# Minibinder variants against a Methylobacter cell wall hydrolase

Target, a cell wall hydrolase from Methylobacter (possibly a single domain): MTSLILTIAFLIPLSAQANEEGCLAKIIFAESRGESIEGAIAVGQATVNRAKRTGKTICKLSGVSRLTPPRNLMAHYTALAQSVMRGKDSIVQNSDSWNTGTKPSRSGKIVRQIGGHVFYVMSRL

Starting binder: SPVLFSKFANRSPDQILLTARALAIIDLEDAIGLLEKMRGRFDGATEEQRRQFRELLAESKRRRDA

The predicted pose of the binder on its target:
């Protein structure tokens, strides 16, 4: 009875985890401005799924915007990032991508629309 | 492991409630953890803020235990 997730997490230094949380908080803030709470969560979850699928750290992902949240919002986005990174279930399932509007992805499977974003699993990353 | 919330030390009741509502969508234990950690910050809050705190905490616990 081995918890590989717990073992891996236990070996990761706290400073490296804090860097990843910071990068995710910036991505959520930058990519979900003007979106609902669910939209922000979905961006975060899809970002984590993309990192896992590509084998990249969150801080090394390309194709996403990053922006430091204002000081009064930093705690909010950091808490969302921490919880998203720990979470096991996703309101966008295994989506790893999103586009604005209702435009379907021609290279992936549409999972769901949340606000101004359509979330999907890209056929190739 | 519980989510670490050290950055909420000086956040307003409304900011705490906003974040806890979002966490309740992600992971009910994280929402409950934040609310329990920050309970004392509602002692000086308005009656409406205290009502929202009690309702959100109770509902989150009911959903977790269901």
């Amino acid at each position: 009875m081995t918890s590989l997730i717990l073992t891996i997490a236990f070996l990761i230094p706290l400073s490296a985890q804090a860097n990843e949380e910071g990068c995710l908080a910036k991505i959520i803030f930058a990519e979900s401005r003007g979106e609902s709470i669910e939209g922000a969560i979905a961006v975060g979850q899809a970002t984590v799924n993309r990192a896992k699928r590509t084998g990249k750290t969150i801080c090394k992902l390309s194709g996403v915007s990053r922006l430091t949240p204002p000081r009064n919002l930093m705690a909010h986005y950091t808490a969302l990032a921490q919880s998203v990174m720990r979470g096991k279930d996703s309101i966008v399932q295994n989506s790893d991508s999103w586009n604005t509007g209702t435009k379907p992805s021609r290279s992936g499977k549409i999972v769901r629309q949340i606000g101004g974003h359509v979330f999907y699993v890209m056929s190739r990353l | 492991s519980p989510v670490l919330f050290s950055k909420f030390a000086n956040r307003s009741p409304d900011q705490i409630l906003l974040t806890a509502r979002a966490l309740a969508i992600i992971d009910l234990e994280d929402a409950i953890g934040l609310l329990e950690k920050m309970r004392g910050r509602f002692d000086g809050a308005t009656e409406e803020q205290r009502r929202q705190f009690r309702e959100l905490l109770a509902e989150s616990k009911r959903r977790r235990d269901a």

All structures and outcomes here are computed predictions, with no experimental measurement behind them.

## 1. Pro2Ala/Ile26Lys

With the starting binder as the parent sequence, what does Pro2Ala/Ile26Lys do to target engagement?

Prediction: Probably much weaker engagement. Ile26, in binder helix 2, nestles against the target's Ile41, Leu80, Ser83 and Val84, while Pro2, in the N-terminal loop, only grazes target Arg86. The variant cannot be placed reliably. A charged lysine in that largely hydrophobic patch is a plausible cause, but the two mutations are not separated.

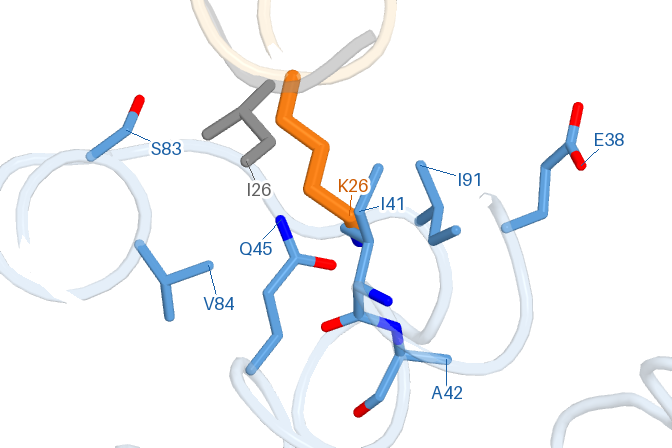
Ile26Lys overlaid on the parent pose, with the old side chain gray, the new one orange and target residues, including Ile41, Ser83 and Val84, blue. Each close-up shows one of several predicted models, with close polar atoms joined by dashes; the text counts only contacts that most of the models share.

## 2. Thr19Ile/Ile25Val

Is there any binding benefit from Thr19Ile/Ile25Val?

Prediction: None; it is expected to be a serious liability. On binder helix 2, Thr19 rests against target His76 and hydrogen-bonds to it, and Ile25 lies against target Glu38 and Ile41. No dependable pose emerges for the variant. Isoleucine lacks threonine's hydroxyl and valine is a carbon shorter than isoleucine, so either loss could matter.

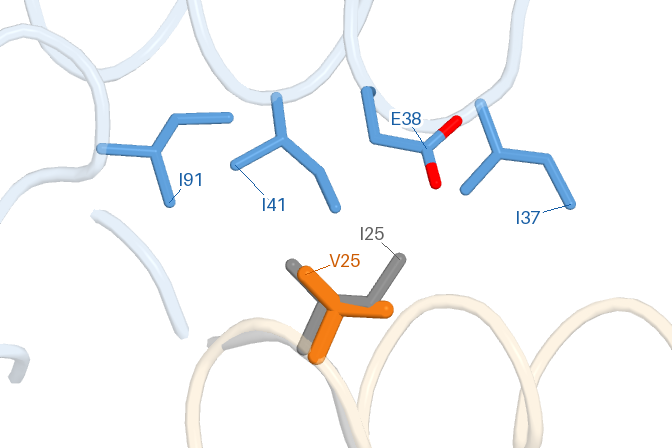
Ile25Val overlaid on the parent pose, near target Ile37, Glu38, Ile41 and Ile91.

## 3. Ser1Tyr

What is the expected affinity change for the Ser1Tyr variant?

Prediction: A large decrease. The binder's first residue makes a backbone hydrogen bond to target Arg86, and with tyrosine there the binding mode becomes uncertain. Tyrosine has the same backbone, so that contact alone does not explain the result.

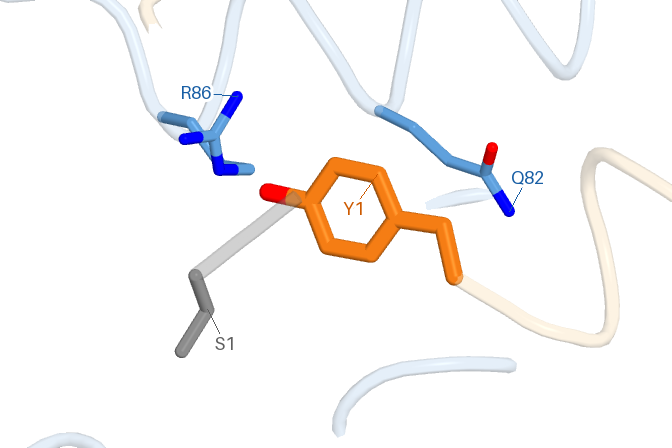
Ser1Tyr overlaid on the parent pose, beside target Gln82 and Arg86.

## 4. Val3His

After Val3His, how well does this binder bind?

Prediction: Probably less well than before. Val3, in the binder's N-terminal loop, sits against target Gln82 and Ser83, whereas histidine only brushes Gln82. The larger, more polar ring seems to fit this surface less snugly than compact valine.

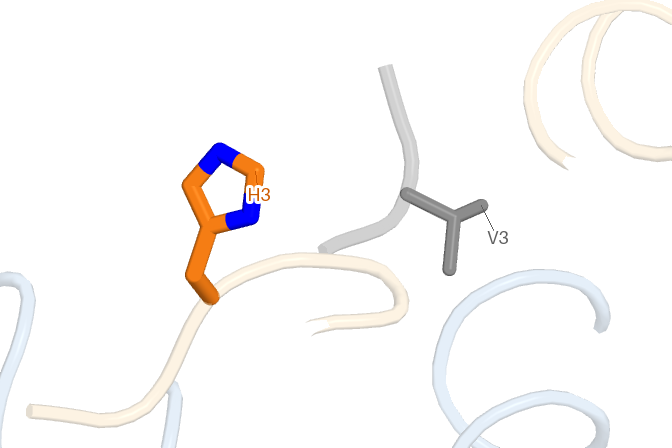
Val3His, with the parent overlaid on the variant's pose and no target residue near enough to draw.

## 5. Leu4Tyr

Were the binder to carry Leu4Tyr, how would it fare relative to the parent sequence?

Prediction: Likely far worse. Binder loop residue Leu4 has only a glancing contact with target Gln82. The variant docks differently, with Tyr4 against the target's Ser36, Ile37 and His76 and hydrogen-bonded to its His76 and Tyr77. These new contacts apparently do not make up for leaving the original arrangement.

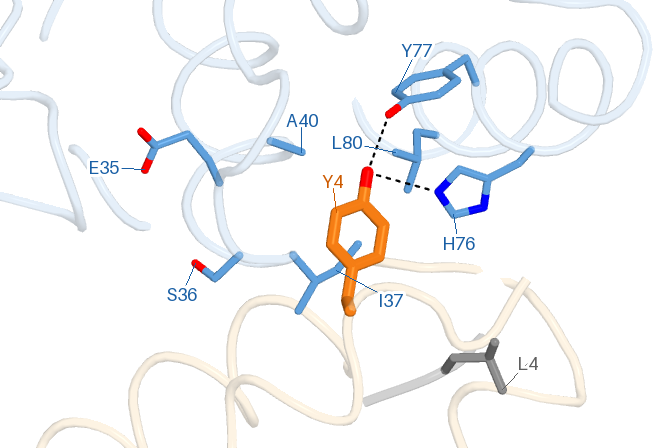
Leu4Tyr near target Ser36, Ile37, His76 and Tyr77, with the parent overlaid on the variant's pose.

## 6. Arg11Glu/Leu23Glu

What is the consequence of Arg11Glu/Leu23Glu for target engagement?

Prediction: Probably far weaker engagement. Binder loop residue Arg11 leans on target Ala75, but Glu11 finds no lasting partner. In binder helix 2, Leu23 skims target Ala79, Leu80 and Ser83, while Glu23 hydrogen-bonds to Ser83 and forms a salt bridge with target Arg86.

The binder shifts: its Ile25 picks up target Ile37 and Ile91, but its Thr19 loses target His76 and its Ala22 leaves target Leu80. The new polar links may come at the expense of the central contacts.

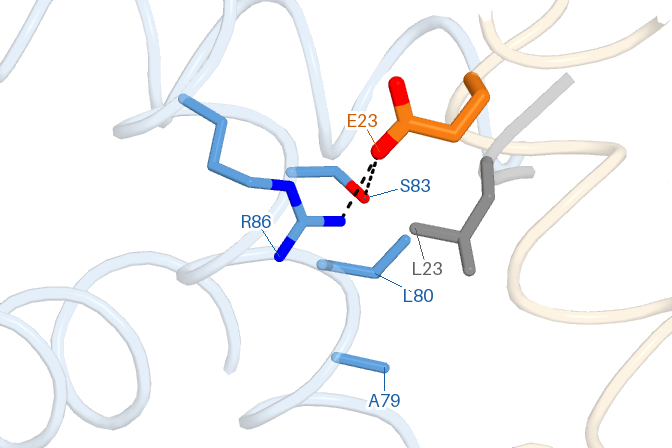
Leu23Glu with target Ala79, Leu80, Ser83 and Arg86.

## 7. Phe8Tyr/Asp30Leu

Does Phe8Tyr/Asp30Leu bring any binding benefit?

Prediction: No, it is modelled as a major liability. Phe8 in binder helix 1 covers target Ala75 and Ala79, and Asp30 in binder helix 3 hydrogen-bonds to target Ser83 and pairs with target Arg86. The variant adopts another pose, in which neither new residue keeps a stable contact. Leucine cannot replace the carboxylate's bonds, and a hydroxyl may sit poorly over two alanines; either could contribute.

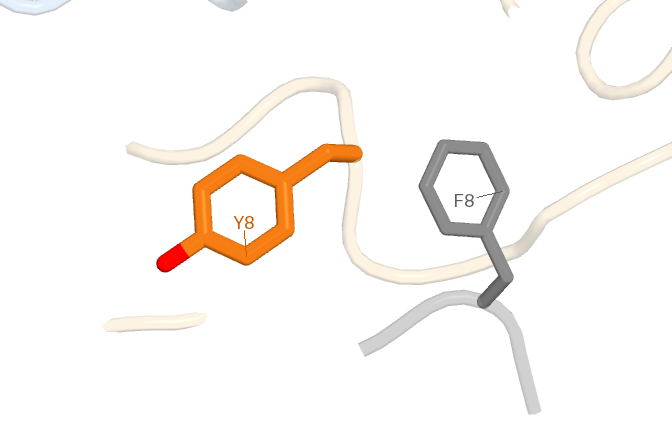
Phe8Tyr, with the parent overlaid on the variant's pose and no target residue within drawing range.

## 8. Val3Glu

How is affinity expected to change with Val3Glu?

Prediction: A large decrease. Valine's packing against target Gln82 and Ser83 disappears, and glutamate makes no persistent contact. As the binder shifts, its Phe8 leaves target Ala75 and Ala79 and its Thr19 loses the hydrogen bond to target His76. Together with Val3His, this suggests that position 3 suits a compact, nonpolar side chain.

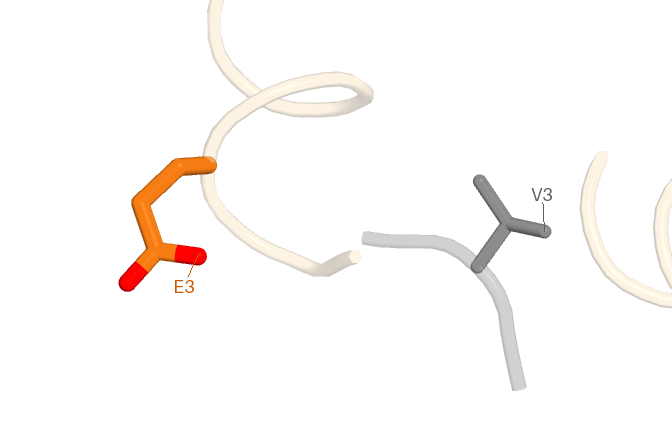
Val3Glu, with the parent overlaid on the variant's pose and no target residue close enough to show.

## 9. Pro2Glu

How well does the binder bind after Pro2Glu?

Prediction: Probably much less well than before. Binder Pro2 makes only light contact with target Arg86. Glutamate might seem a natural partner for that arginine, yet the variant has no reliable pose. The contacts offer little explanation, though proline's rigidity may help shape the loop.

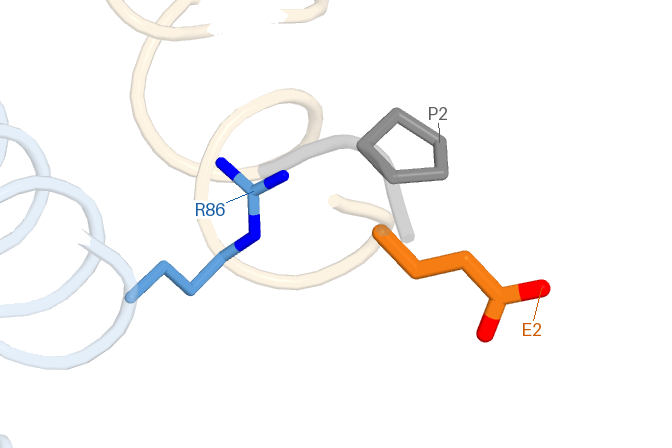
Pro2Glu overlaid on the parent pose, next to target Arg86.

## 10. Lys7Ala/Asp27Glu

If the binder carried Lys7Ala/Asp27Glu, how would it compare with the parent sequence?

Prediction: Likely better, and this design becomes the parent sequence. In binder helix 1, Lys7 rests on target Ala75, which alanine only grazes. Binder loop residue Asp27 lightly touches target Ser83 and Arg86, and Glu27 just Ser83. Neither site gains a contact, but binder Leu23 now settles against target Ala79. Subtly better seating may explain the gain, which cannot be assigned to either mutation alone.

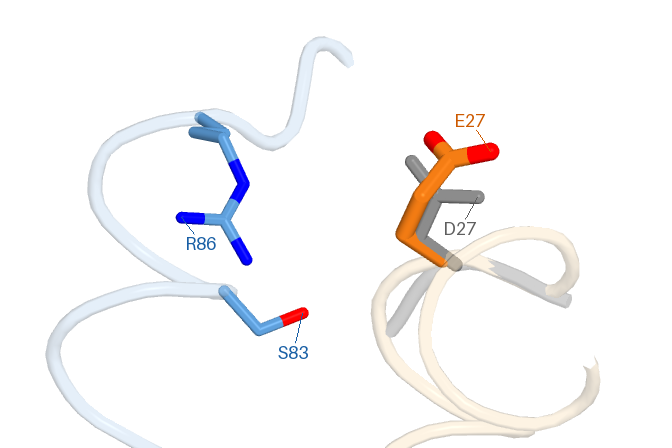
Asp27Glu with target Ser83 and Arg86.

## 11. Ile26Leu

What does Ile26Leu mean for target engagement?

Prediction: Probably much weaker engagement. Binder Ile26 fits among target Ile41, Leu80, Ser83 and Val84, while the leucine variant yields no trustworthy pose. The two side chains are alike in size and hydrophobicity but branch at different carbons, so this patch appears to select for shape.

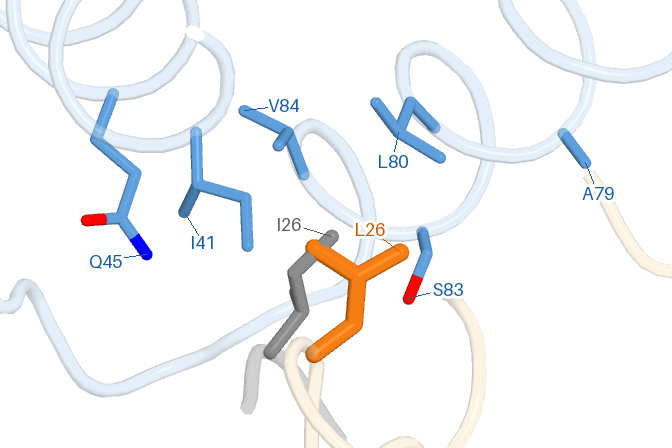
Ile26Leu overlaid on the parent pose, among target Ile41, Leu80, Ser83 and Val84.

## 12. Thr19Leu

Is any binding benefit gained from Thr19Leu?

Prediction: None; the predicted penalty is large. Binder Thr19 offers target His76 both packing and a hydrogen bond. Leucine is bulkier and has no hydroxyl, and the variant's placement is uncertain. In line with Thr19Ile in design 2, a small hydrogen-bonding side chain seems to suit this histidine.

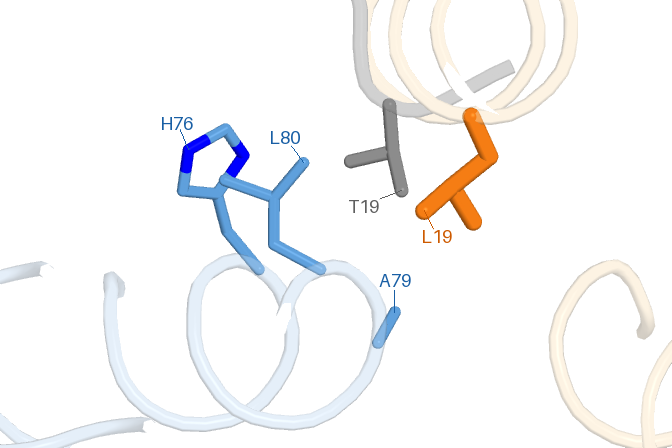
Thr19Leu with target His76, Ala79 and Leu80.

## 13. Ile26Ala/Asp30Glu

What affinity change is expected for Ile26Ala/Asp30Glu?

Prediction: A steep decrease. In the parent, Ile26 fills the patch around target Ile41 and Val84, while Asp30 touches and hydrogen-bonds to target Ser83 and forms a salt bridge with target Arg86. No convincing complex emerges for the variant. Alanine may leave a hydrophobic gap, and glutamate may hold its charge too far out, but their effects cannot be told apart.

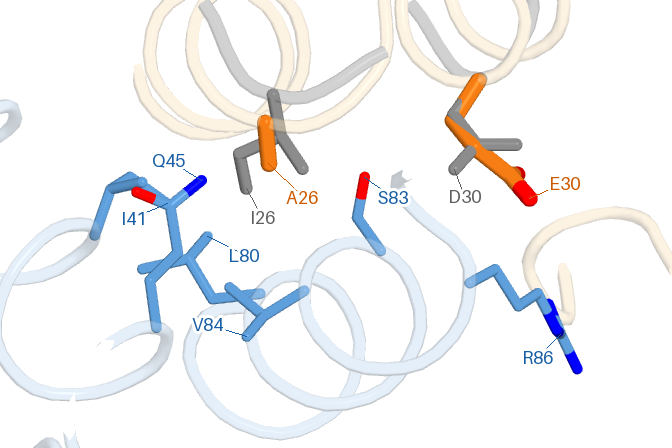
Ile26Ala/Asp30Glu with target Ile41, Leu80, Ser83, Val84 and Arg86.

## 14. Phe8Ile/Ile25Thr

After Phe8Ile/Ile25Thr, how well does the binder hold its target?

Prediction: Probably far less well than before. Binder Phe8 lies over target Ala75 and Ala79, and binder Ile25 against target Glu38 and Ile41. The variant has no well-defined pose. Both mutations reduce nonpolar surface, which could loosen the packing at either site.

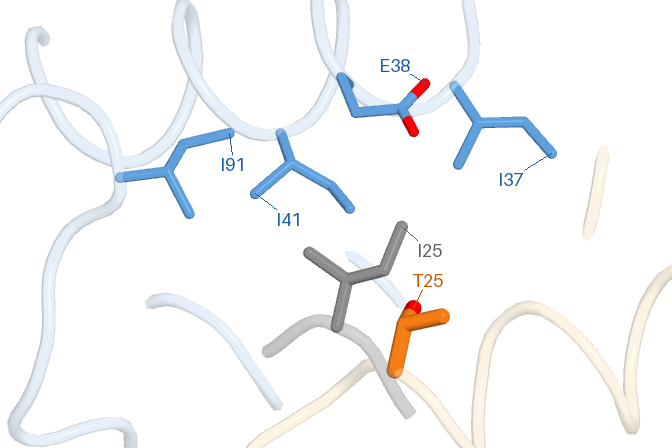
Ile25Thr overlaid on the parent pose, near target Ile37, Glu38, Ile41 and Ile91.

## 15. Arg11Phe/Leu23Ser

Were the binder to carry Arg11Phe/Leu23Ser, how would it compare with the parent sequence?

Prediction: Likely much worse. In this parent, Arg11 only skims target Arg71, Asn72 and Ala75, and phenylalanine sits more firmly on Ala75. However, binder Leu23 packs against target Ala79 and Leu80, whereas serine merely brushes target Ser83. Binder Ala22 and Ile26 also lose Leu80. Uncovering that hydrophobic target residue plausibly outweighs the added contact in the loop.

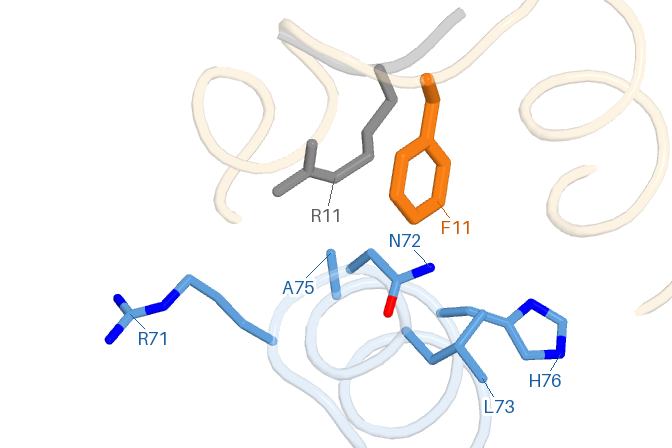
Arg11Phe with target Arg71, Asn72, Ala75 and His76.

## 16. Leu4Asp

How does Leu4Asp affect target engagement?

Prediction: Probably stronger engagement, and the mutation joins Lys7Ala/Asp27Glu in the parent sequence. Where binder Leu4 hardly reaches target Gln82, Asp4 makes a backbone hydrogen bond to it. Binder Val3 gains packing against target Ser83, although binder Leu23 loses it against target Ala79. A small polar residue may let the loop settle on the target in a way that leucine and tyrosine do not.

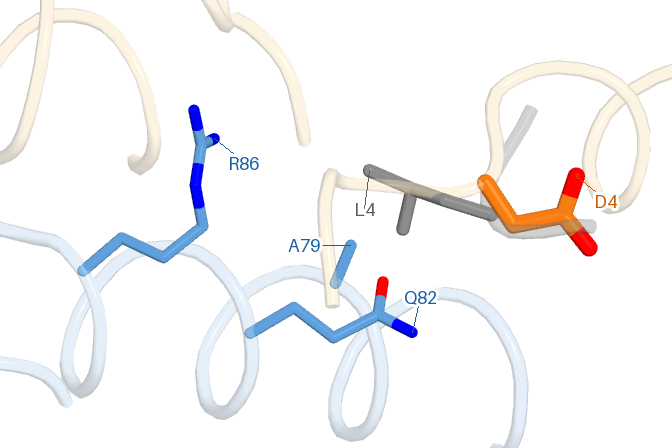
Leu4Asp with target Ala79, Gln82 and Arg86.

## 17. Val3Trp/Ile26Leu

Does binding benefit at all from Val3Trp/Ile26Leu?

Prediction: No, it is a severe predicted liability. Binder Val3 now rests on target Ala79 and Ser83, and binder Ile26 retains its hydrophobic patch. The variant cannot be positioned with confidence. Ile26Leu alone is very damaging in design 11, so this result says little about tryptophan itself.

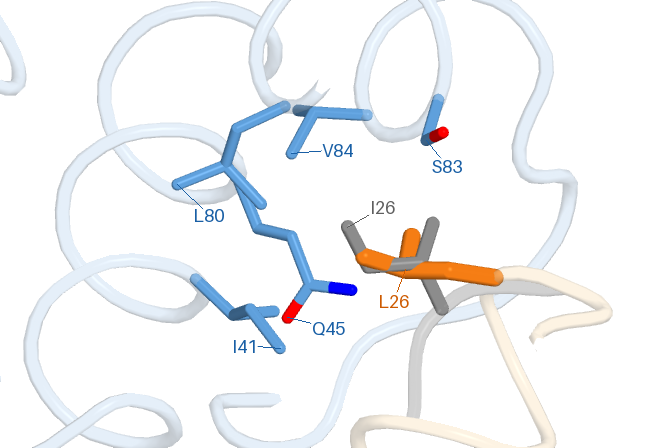
Ile26Leu with target Ile41, Leu80, Ser83 and Val84.

## 18. Ser1Met

What is the expected affinity change for the Ser1Met variant?

Prediction: None to speak of, and the parent sequence keeps serine. Binder Ser1 now hydrogen-bonds to target Glu21 through both backbone and side chain. Methionine retains the backbone bond and trades the other for packing against target Gln17 and Glu21, apparently an even exchange.

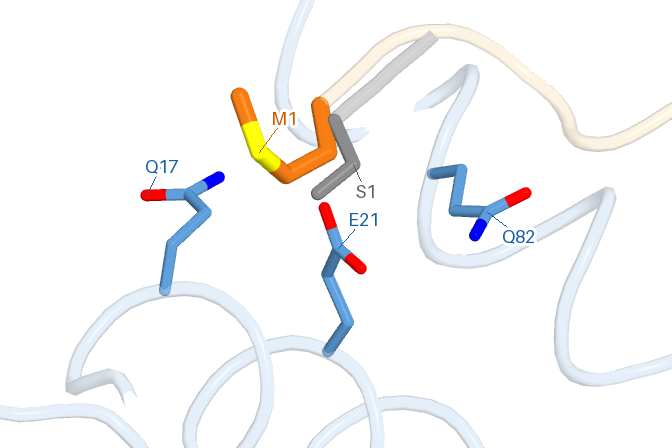
Ser1Met with target Gln17, Glu21 and Gln82.

## 19. Arg21Met/Asp30Leu

After Arg21Met/Asp30Leu, how well does this binder bind?

Prediction: Probably much less well than before. Arg21, in binder helix 2, only grazes target Ile37, while binder Asp30 bonds to target Ser83 and Arg86. The variant lacks a credible pose. Losing the carboxylate is the likelier cause, although here, as in design 7, Asp30Leu comes with a second mutation.

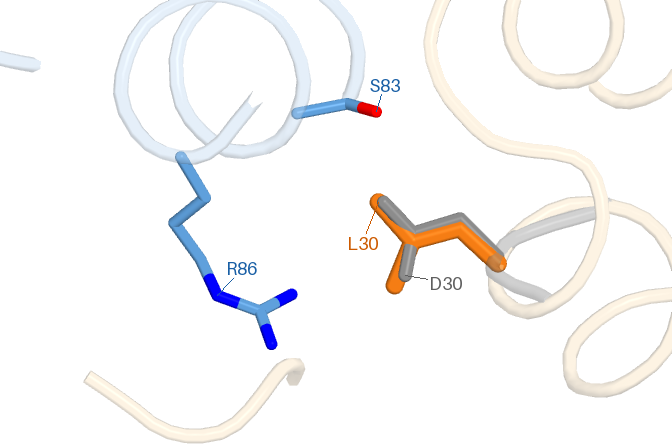
Asp30Leu overlaid on the parent pose, beside target Ser83 and Arg86.

## Which design is best overall?

Design 16, carrying Leu4Asp/Lys7Ala/Asp27Glu, is predicted to be far better than the starting binder, and its interface is modelled with confidence.

Final binder: SPVDFSAFANRSPDQILLTARALAIIELEDAIGLLEKMRGRFDGATEEQRRQFRELLAESKRRRDA

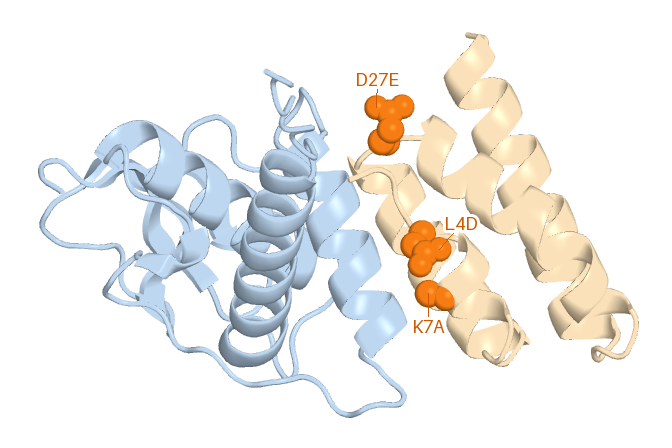
The whole final complex, with the target pale blue, the binder pale orange and the Leu4Asp/Lys7Ala/Asp27Glu side chains as orange spheres.

## What does this target want from a binder?

The predictions favor a closely fitted helix 2, with isoleucine at binder position 26 against target Ile41, Leu80, Ser83 and Val84, and threonine at 19 hydrogen-bonded to target His76. Leucine at either position is enough to cause a large predicted loss.

Nonpolar binder residues surround this core: Phe8 over target Ala75, His76 and Ala79, Leu18 on target Ile37 and His76, Ala22 on target Leu80, and Ile25 on target Glu38 and Ile41. At the polar edges, binder Asp30 engages target Ser83 and Arg86, and binder Arg11 and Gln15 hydrogen-bond to the backbone of target Asn72. Support for these positions is less direct, coming from modelled contacts and, for some, paired mutations.

In the binder's N-terminal loop, the predictions favor proline at 2, compact nonpolar valine at 3 and aspartate at 4, with serine or methionine at 1. They argue against tyrosine at 1 or 4, glutamate at 2 or 3, histidine at 3, and new contacts gained at the cost of the binder's hold on target His76 and Leu80.